# Mutating a minibinder against a Streptomyces DUF305 protein

The target was a DUF305 domain-containing protein from an unclassified Streptomyces; the sequence used may represent just one domain. Its binding site was a largely helical surface bordered by loops, with hydrophobic side chains in the middle and polar ones around the rim.

Target sequence: MKAVRGTAAALFALLVVTGCSSAPSADRKPPAASTPVRPGPVDTLSGATDAAWIQLMTPMNEGAVELLTMAADRAGDPRLRSWASDLATAHRAELGRMRALLKQLGLPSTNVHEGHEMPGMVTPGDLTQARAAEGAAFEKVFVVQIREHLEHSARVSRSEVDAGSEASAKKLAAALVEARRGELAGLGRVTA

The starting minibinder, 64 residues long: MDEKIERYLELLKRVDEGLYPLAYIALSQNPDHFKDVARIFGSSVDPSDSTAEELKDFVKEVVQ

Modelled complex:
Amino acid sequence: MKAVRGTAAALFALLVVTGCSSAPSADRKPPAASTPVRPGPVDTLSGATDAAWIQLMTPMNEGAVELLTMAADRAGDPRLRSWASDLATAHRAELGRMRALLKQLGLPSTNVHEGHEMPGMVTPGDLTQARAAEGAAFEKVFVVQIREHLEHSARVSRSEVDAGSEASAKKLAAALVEARRGELAGLGRVTA
Amino acid sequence: MDEKIERYLELLKRVDEGLYPLAYIALSQNPDHFKDVARIFGSSVDPSDSTAEELKDFVKEVVQ
């Protein structure tokens, strides 16, 4: 059933207002006051969204790099190997930007949801499954796992674009949405 | 995790797969934000989807 609409994510962008929630007669902002100091990443619901996104994406890319590196060595189809090698390189570059963003936002690089399976995460179990497969079976397992990563990584990143507040996080998320689109198209070409 | 939060996340996962992981992490770290998060989502879902309507109804119960 695919009744899910992408528009729900836009409403996280209103989270700044709800930070005044529990009682009150919200202290409305004067137009001229502007926002002199941005709250920390977990001080508001929008900041919590930015933090959640980057703390999720970092381990998602780390797992994907392991899987892509395995395919670059082990896929029988040379087009798939080359594609996997190129994506591993691109994902490593993204990781550099993700780690810089974690540092900028004062967030730990620790996988804060370790032990919980998220859609699109390449888990140690997934890697064990891929590692155990050989030949054509490996390629089948790899394509299923990497497609799931690319699709969910894009969906989650689109939600950050819509719901986040930190400009640098939203910019990186938008870049990932575009990158995943091209990567999925490439996967379709090399597996056709 | 609180039963209401778990039920909310279960429903959200079926309605919006992109937002679910972000909400999961945010509410795991900041459960006190639950009513605010639920209020915002309750207003955004398409009422023509029965799963989305179930989420909307649950949110109304929780936010009261």

Nothing was measured at the bench: all structures and effects on binding were computed.

In the starting model, the binder's second helix lay across the site. Its Leu22 nestled among target Ala52, Trp53, Val156 and Ser159, with its Ile25 alongside, while its Glu17 and Gln29 made polar links at either end. The third helix leaned on target Leu45 and on Leu11, Phe12 and Leu15 near the target's N-terminus. Each candidate was built from, and compared with, the best design so far, called the reference.

## Candidate 1: Arg14Tyr/Leu22Met

The predicted effect of Arg14Tyr/Leu22Met on binding, judged against the reference, was a reduction. Binder Arg14, in the first helix, had made no lasting contact, whereas Leu22 had occupied the middle of the site. The mutant could not be placed reliably, so its contacts were unknown. Position 22 was the likelier culprit, although the pair could not establish that. Neither mutation was kept.

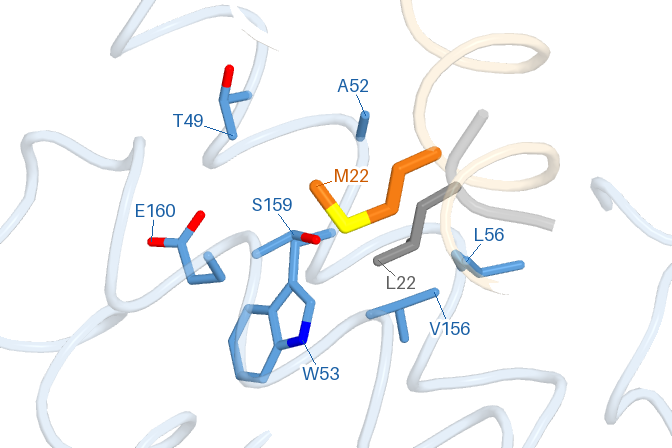
Binder Leu22Met, with the old side chain gray and the new one orange, among target Thr49, Ala52, Trp53, Leu56, Val156, Ser159 and Glu160 in blue. In every panel, a dashed line is a polar contact in that particular model; only those that persist from model to model count as bonds in the text.

## Candidate 2: Asp46Glu

Incorporating Asp46Glu was predicted to leave affinity about the same. This binder loop position had no persistent target partner with either acid, so an extra methylene presumably had little to act on. Binder His33 lost its contact with target Leu45 at no evident cost. The starting design remained the reference.

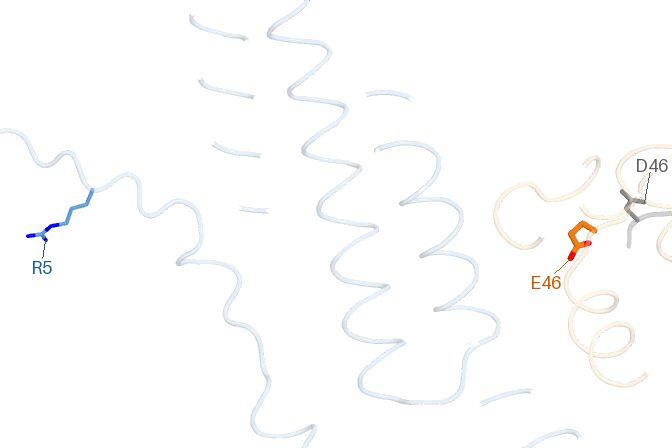
Binder Asp46Glu, shown with target Arg5.

## Candidate 3: Gln29Leu

Taken on its own, Gln29Leu appeared to disfavor binding in the model. Gln29, on the binder's second helix, had hydrogen-bonded to target Gln55, which a leucine side chain cannot do. Losing that bond was a plausible cause, but there was no trustworthy mutant pose to check. Glutamine stayed.

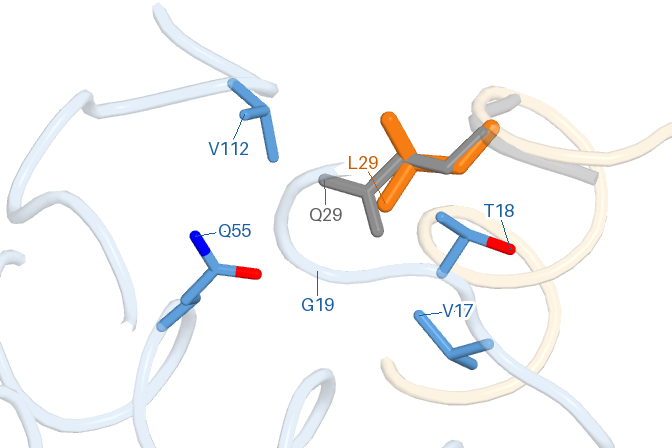
Binder Gln29Leu, with target Val17, Thr18, Gly19, Gln55 and Val112.

## Candidate 4: Leu22His/Ile40Val

In silico, Leu22His/Ile40Val lowered affinity for the target sharply. Histidine put a polar ring where binder Leu22 had met target Ala52, Trp53 and Val156, and valine shortened the third-helix residue that had rested against target Leu11 and Leu15. No dependable binding arrangement emerged. Burying histidine without hydrogen-bond partners is generally costly, but either mutation could have contributed, and both were dropped.

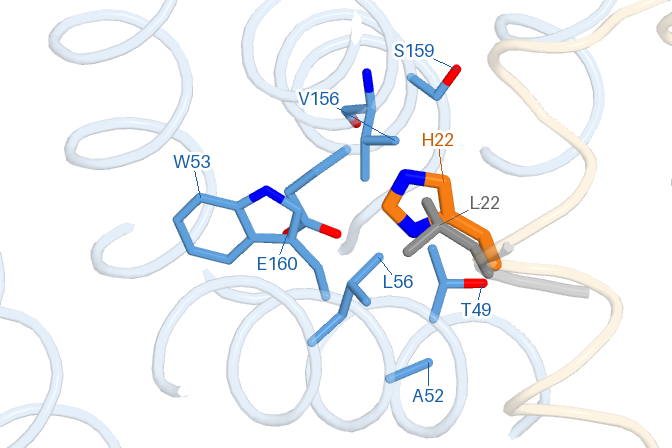
Binder Leu22His, laid onto the earlier design's pose, among target residues including Ala52, Trp53, Val156 and Ser159.

## Candidate 5: Leu19Phe/Ile25Arg

On this prediction, Leu19Phe/Ile25Arg made binding far weaker. In the binder's second helix, Leu19 had touched target Phe12 and formed a backbone hydrogen bond with Ser159, while Ile25 had lain against target Ala52, Leu56 and His113. The mutant's placement was uncertain. A long, charged arginine seemed ill suited to that mostly nonpolar patch, though the bulkier phenylalanine could not be cleared. The reference stood.

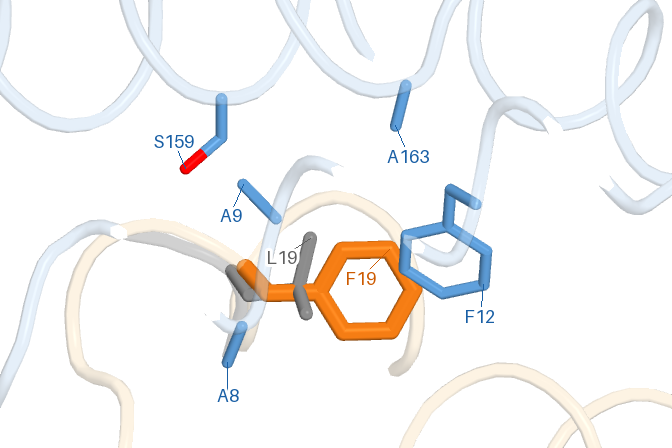
Binder Leu19Phe, superimposed on the earlier design's pose, with target Ala8, Ala9, Phe12, Ser159 and Ala163.

## Candidate 6: Leu19Ile/Phe41Trp

The computed effect of Leu19Ile/Phe41Trp on binding was roughly neutral. The binder shifted, and its Ile19 rested against target Ser159 without leucine's Phe12 contact or backbone hydrogen bond. On the third helix, Trp41 reached target Thr49, where phenylalanine had found no steady partner, and binder Glu17 picked up target His152. Gains and losses may have cancelled, and the pair was not carried forward.

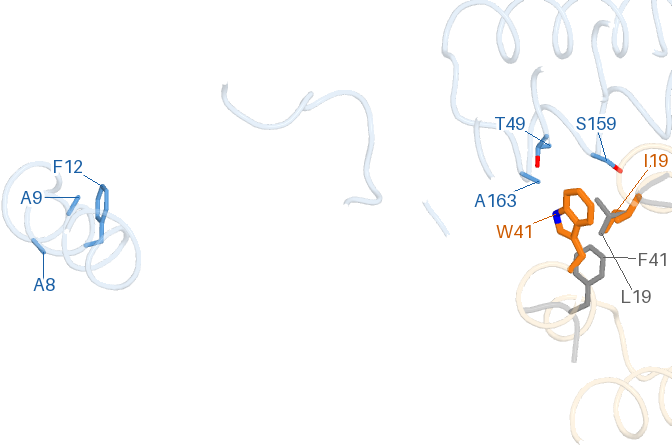
Binder Leu19Ile/Phe41Trp, with target residues including Phe12, Thr49, Ser159 and Ala163.

## Candidate 7: Leu22Met

Taken alone, Leu22Met appeared to weaken predicted binding. Again no reliable pose was found, so this mutation could do harm without the Arg14Tyr that had accompanied it earlier. Methionine is hydrophobic too, which suggested that the pocket formed by target Ala52, Trp53, Val156 and Ser159 preferred leucine's branched shape to a longer, more flexible chain. Leucine was retained.

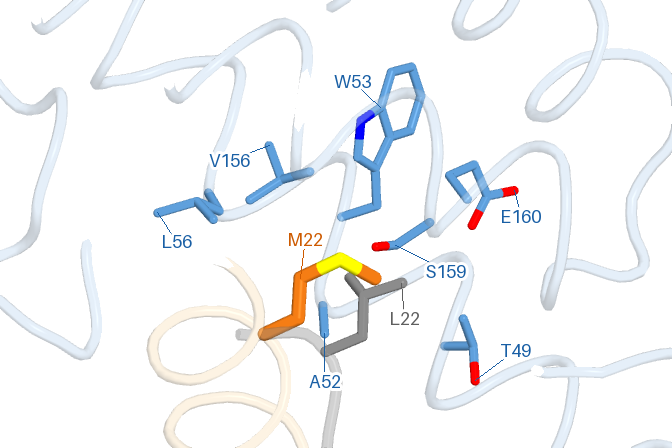
Binder Leu22Met, surrounded by target Thr49, Ala52, Trp53, Leu56, Val156, Ser159 and Glu160.

## Candidate 8: Glu17Arg/Ser43Phe

In silico, Glu17Arg/Ser43Phe reduced affinity for the target. Binder Glu17 had formed a salt bridge with target Arg155, and Ser43, on the binder's third helix, had only grazed target Leu11. Arginine would have replaced an attraction with two neighboring positive charges. That remained an inference, since the mutant could not be positioned with confidence and Ser43Phe was not tested separately. Both were discarded.

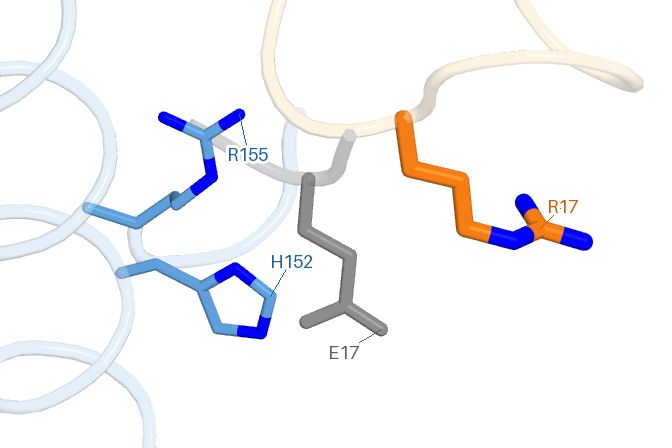
Binder Glu17Arg beside target His152 and Arg155.

## Candidate 9: Pro21Met/Phe41Tyr

On this prediction, Pro21Met/Phe41Tyr made binding far stronger. Pro21, in the binder's second helix, had merely brushed target Leu56, Met118 and Val156; methionine settled against them and reached Pro119 as well. Binder Tyr41 lay against target Thr49 and Ala163 and hydrogen-bonded to Thr49, whereas phenylalanine, which lacks the hydroxyl, had held no stable contact.

The pose moved too. Binder Glu17 gained a contact with target Pro119 and a hydrogen bond to His152, and binder Leu19 closed against target Ser159, which lost its backbone hydrogen bond with binder Gly18. Filling a hydrophobic hollow, removing a helical proline and adding a polar anchor could all have helped, so neither mutation could claim the credit alone. The double mutant became the reference.

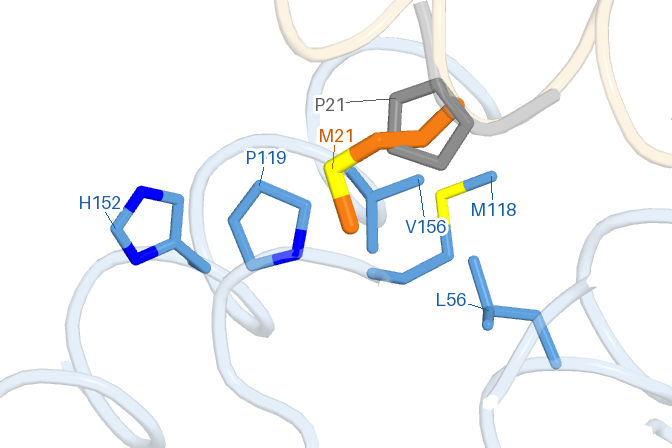
Binder Pro21Met among target Leu56, Met118, Pro119, His152 and Val156.

## Candidate 10: Asp16His

Against the new reference, the predicted effect of Asp16His on binding was neutral. Aspartate and histidine alike only skimmed target Ser159 from this binder loop, which probably left the side chain too peripheral for its charge to matter. The mutation was not adopted.

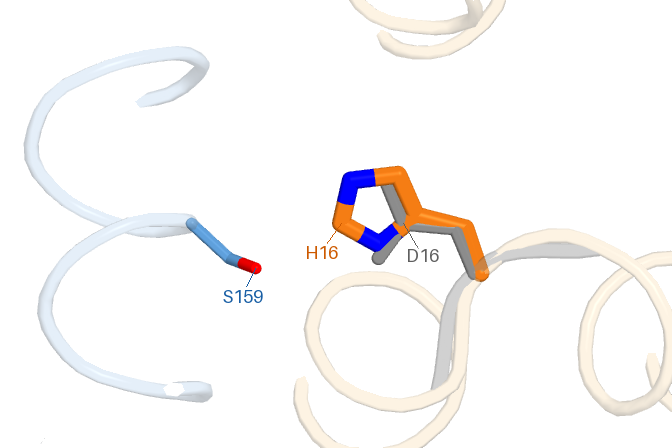
Binder Asp16His near target Ser159, with the old binder laid onto the new pose.

## Candidate 11: Met21Phe/Ile25Tyr

Incorporating Met21Phe/Ile25Tyr was predicted to reduce affinity greatly. Binder Phe21 still met target Met118, Pro119 and Val156 but no longer Leu56. Binder Tyr25 kept target Ala52 and added Gln55, which lost its hydrogen bond to binder Gln29. Binder Glu17 also parted from target Pro119, and binder Leu22 from target Glu160. The rigid rings may together have been too bulky for the helix to seat closely. Neither was kept.

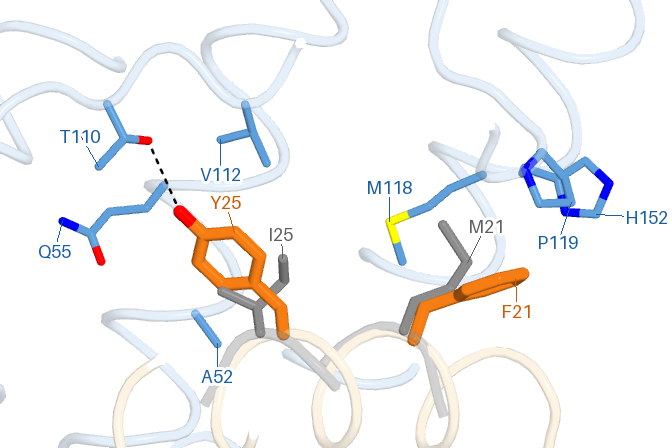
Binder Met21Phe/Ile25Tyr, with target residues including Ala52, Gln55, Val112, Met118 and Pro119.

## Candidate 12: Glu17Val

Taken on its own, Glu17Val appeared to favor binding in the model. The binder gave up its salt bridge to target Arg155 and its hydrogen bond to His152, and valine instead made nonpolar contact with both while staying against Pro119. Exposed polar pairs often yield little net energy because water competes for them, so a compact hydrophobic group may have been the better bargain.

Elsewhere, binder Tyr20 gained a hydrogen bond to target His116, binder Met21 reached target Met60, and binder His33 met target Thr44, while binder Ala26 eased away from target Ala48. This candidate became the reference.

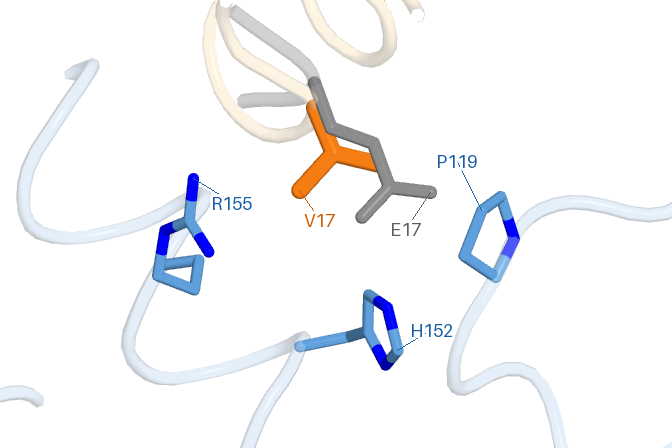
Binder Glu17Val, with target Pro119, His152 and Arg155.

## Candidate 13: Ile40Val

In silico, Ile40Val lowered affinity for the target. By now binder Ile40 lay against target Leu45, and valine preserved that contact. Binder Val37 also closed on Leu45, while binder His33 lost target Thr44. The contacts did not clearly explain the drop, though the shorter side chain may have covered Leu45 less fully. Isoleucine stayed.

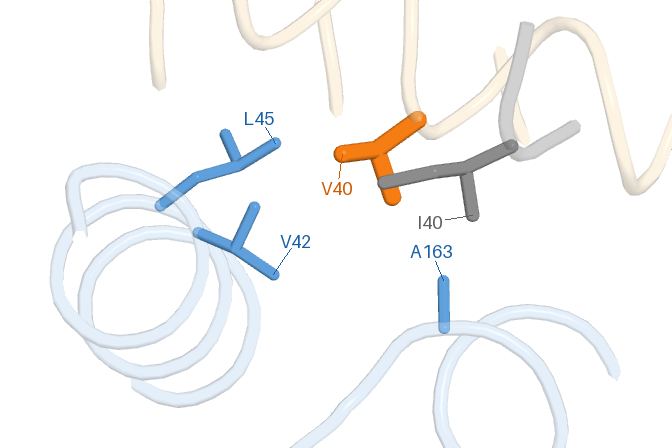
Binder Ile40Val, with target Val42, Leu45 and Ala163.

## Candidate 14: Ile25Val

On this prediction, Ile25Val made binding little different. Binder Ile25 had contacted target Ala52, Val112 and Met118; valine let go of Met118, and binder Tyr24 gained a hydrogen bond to target His116. The same trimming that had hurt at position 40 was tolerated here, perhaps because binder Met21 and Tyr24 also covered Met118. The reference was unchanged.

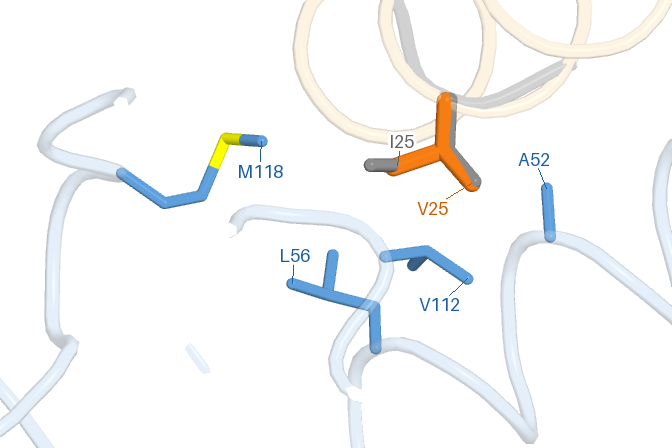
Binder Ile25Val among target Ala52, Leu56, Val112 and Met118.

## Candidate 15: Ala26Ile/Val37Ala

The modelled effect of Ala26Ile/Val37Ala on binding was about neutral. Ala26, on the binder's second helix, had scarcely reached target Ala48 and Ala52; isoleucine engaged both, plus Leu45. Position 37, on the third helix, stayed at the fringe of Leu45. Binder Tyr20 gained target Pro119 and binder Tyr24 hydrogen-bonded to target His116, but binder His33 traded target Leu45 for Ala48 and binder Tyr41 lost target Ala163. Packing seemed merely redistributed, and the pair was set aside.

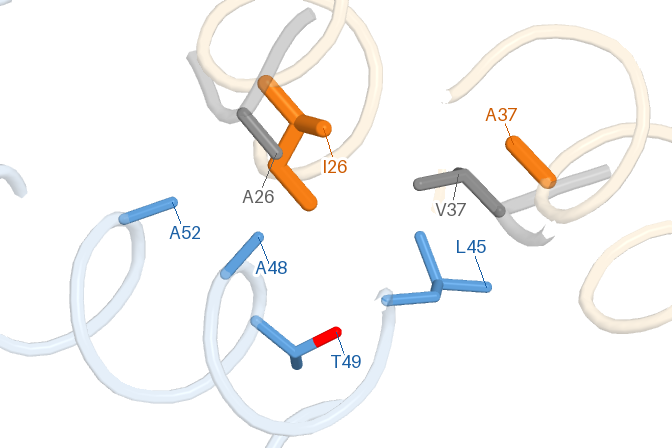
Binder Ala26Ile/Val37Ala, with target Leu45, Ala48, Thr49 and Ala52.

## Candidate 16: Ala26Ile/Lys56Leu

Incorporating Ala26Ile/Lys56Leu was not predicted to alter affinity appreciably. Binder Ile26 this time engaged only target Ala48, and position 56, in the binder's fourth helix, had no consistent contact before or after. The pose shifted: binder Tyr20 and Tyr24 made the same gains as in the previous candidate, but binder His33 and Asp36 came away from target Leu45, and His33 from target Thr44 too. Losses along the third helix may have offset gains along the second. Neither mutation was carried forward.

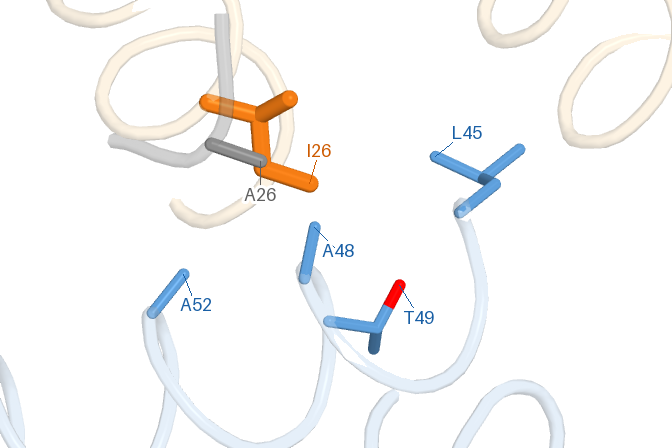
Binder Ala26Ile, shown with target Leu45, Ala48, Thr49 and Ala52.

## The best design: Glu17Val/Pro21Met/Phe41Tyr

Candidate 12 was the best overall, with a confidently modelled interface and predicted binding far better than that of the starting design.

Its sequence: MDEKIERYLELLKRVDVGLYMLAYIALSQNPDHFKDVARIYGSSVDPSDSTAEELKDFVKEVVQ

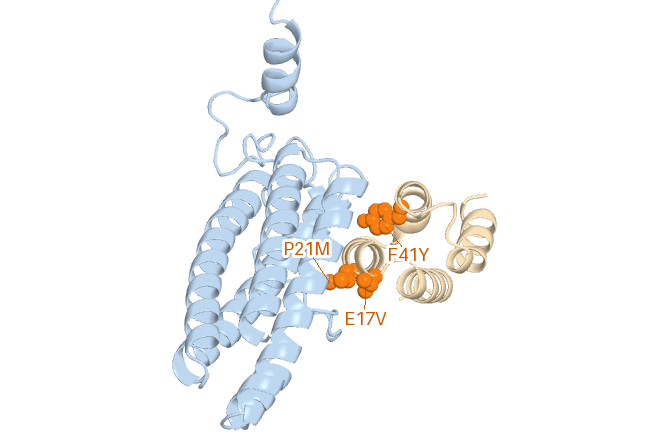
The whole final complex, with the target pale blue, the binder pale orange and the side chains changed by Glu17Val/Pro21Met/Phe41Tyr as orange spheres.

## What this target wants from a binder

The predictions favored a second helix bearing well-fitted, nonaromatic hydrophobic side chains at its core. That meant leucine at binder position 22, against target Ala52, Trp53 and Val156; methionine at 21, reaching target Leu56, Met60, Met118 and Pro119; and isoleucine or valine at 25, over target Ala52 and Val112. At binder position 17, valine against target Pro119, His152 and Arg155 was preferred even to a salt-bridging glutamate.

Around that core, the favored design held binder Leu19 against target Ser159 and binder Tyr20 and Tyr24 against target His116. Its third helix covered target Leu45 with His33, Asp36 and Ile40, and its Tyr41 hydrogen-bonded to target Thr49, though the benefit of Tyr41 was seen only together with Met21.

The predictions argued against methionine at binder position 22, valine at 40 and, at least in the starting design, leucine at 29. Histidine at 22, arginine at 17 or 25, and aromatic rings at both 21 and 25 also looked worth avoiding, on the weaker evidence of double mutants. The substitutions tried at binder loop positions 16 and 46, and the pairs that added bulk at 26, brought no predicted gain.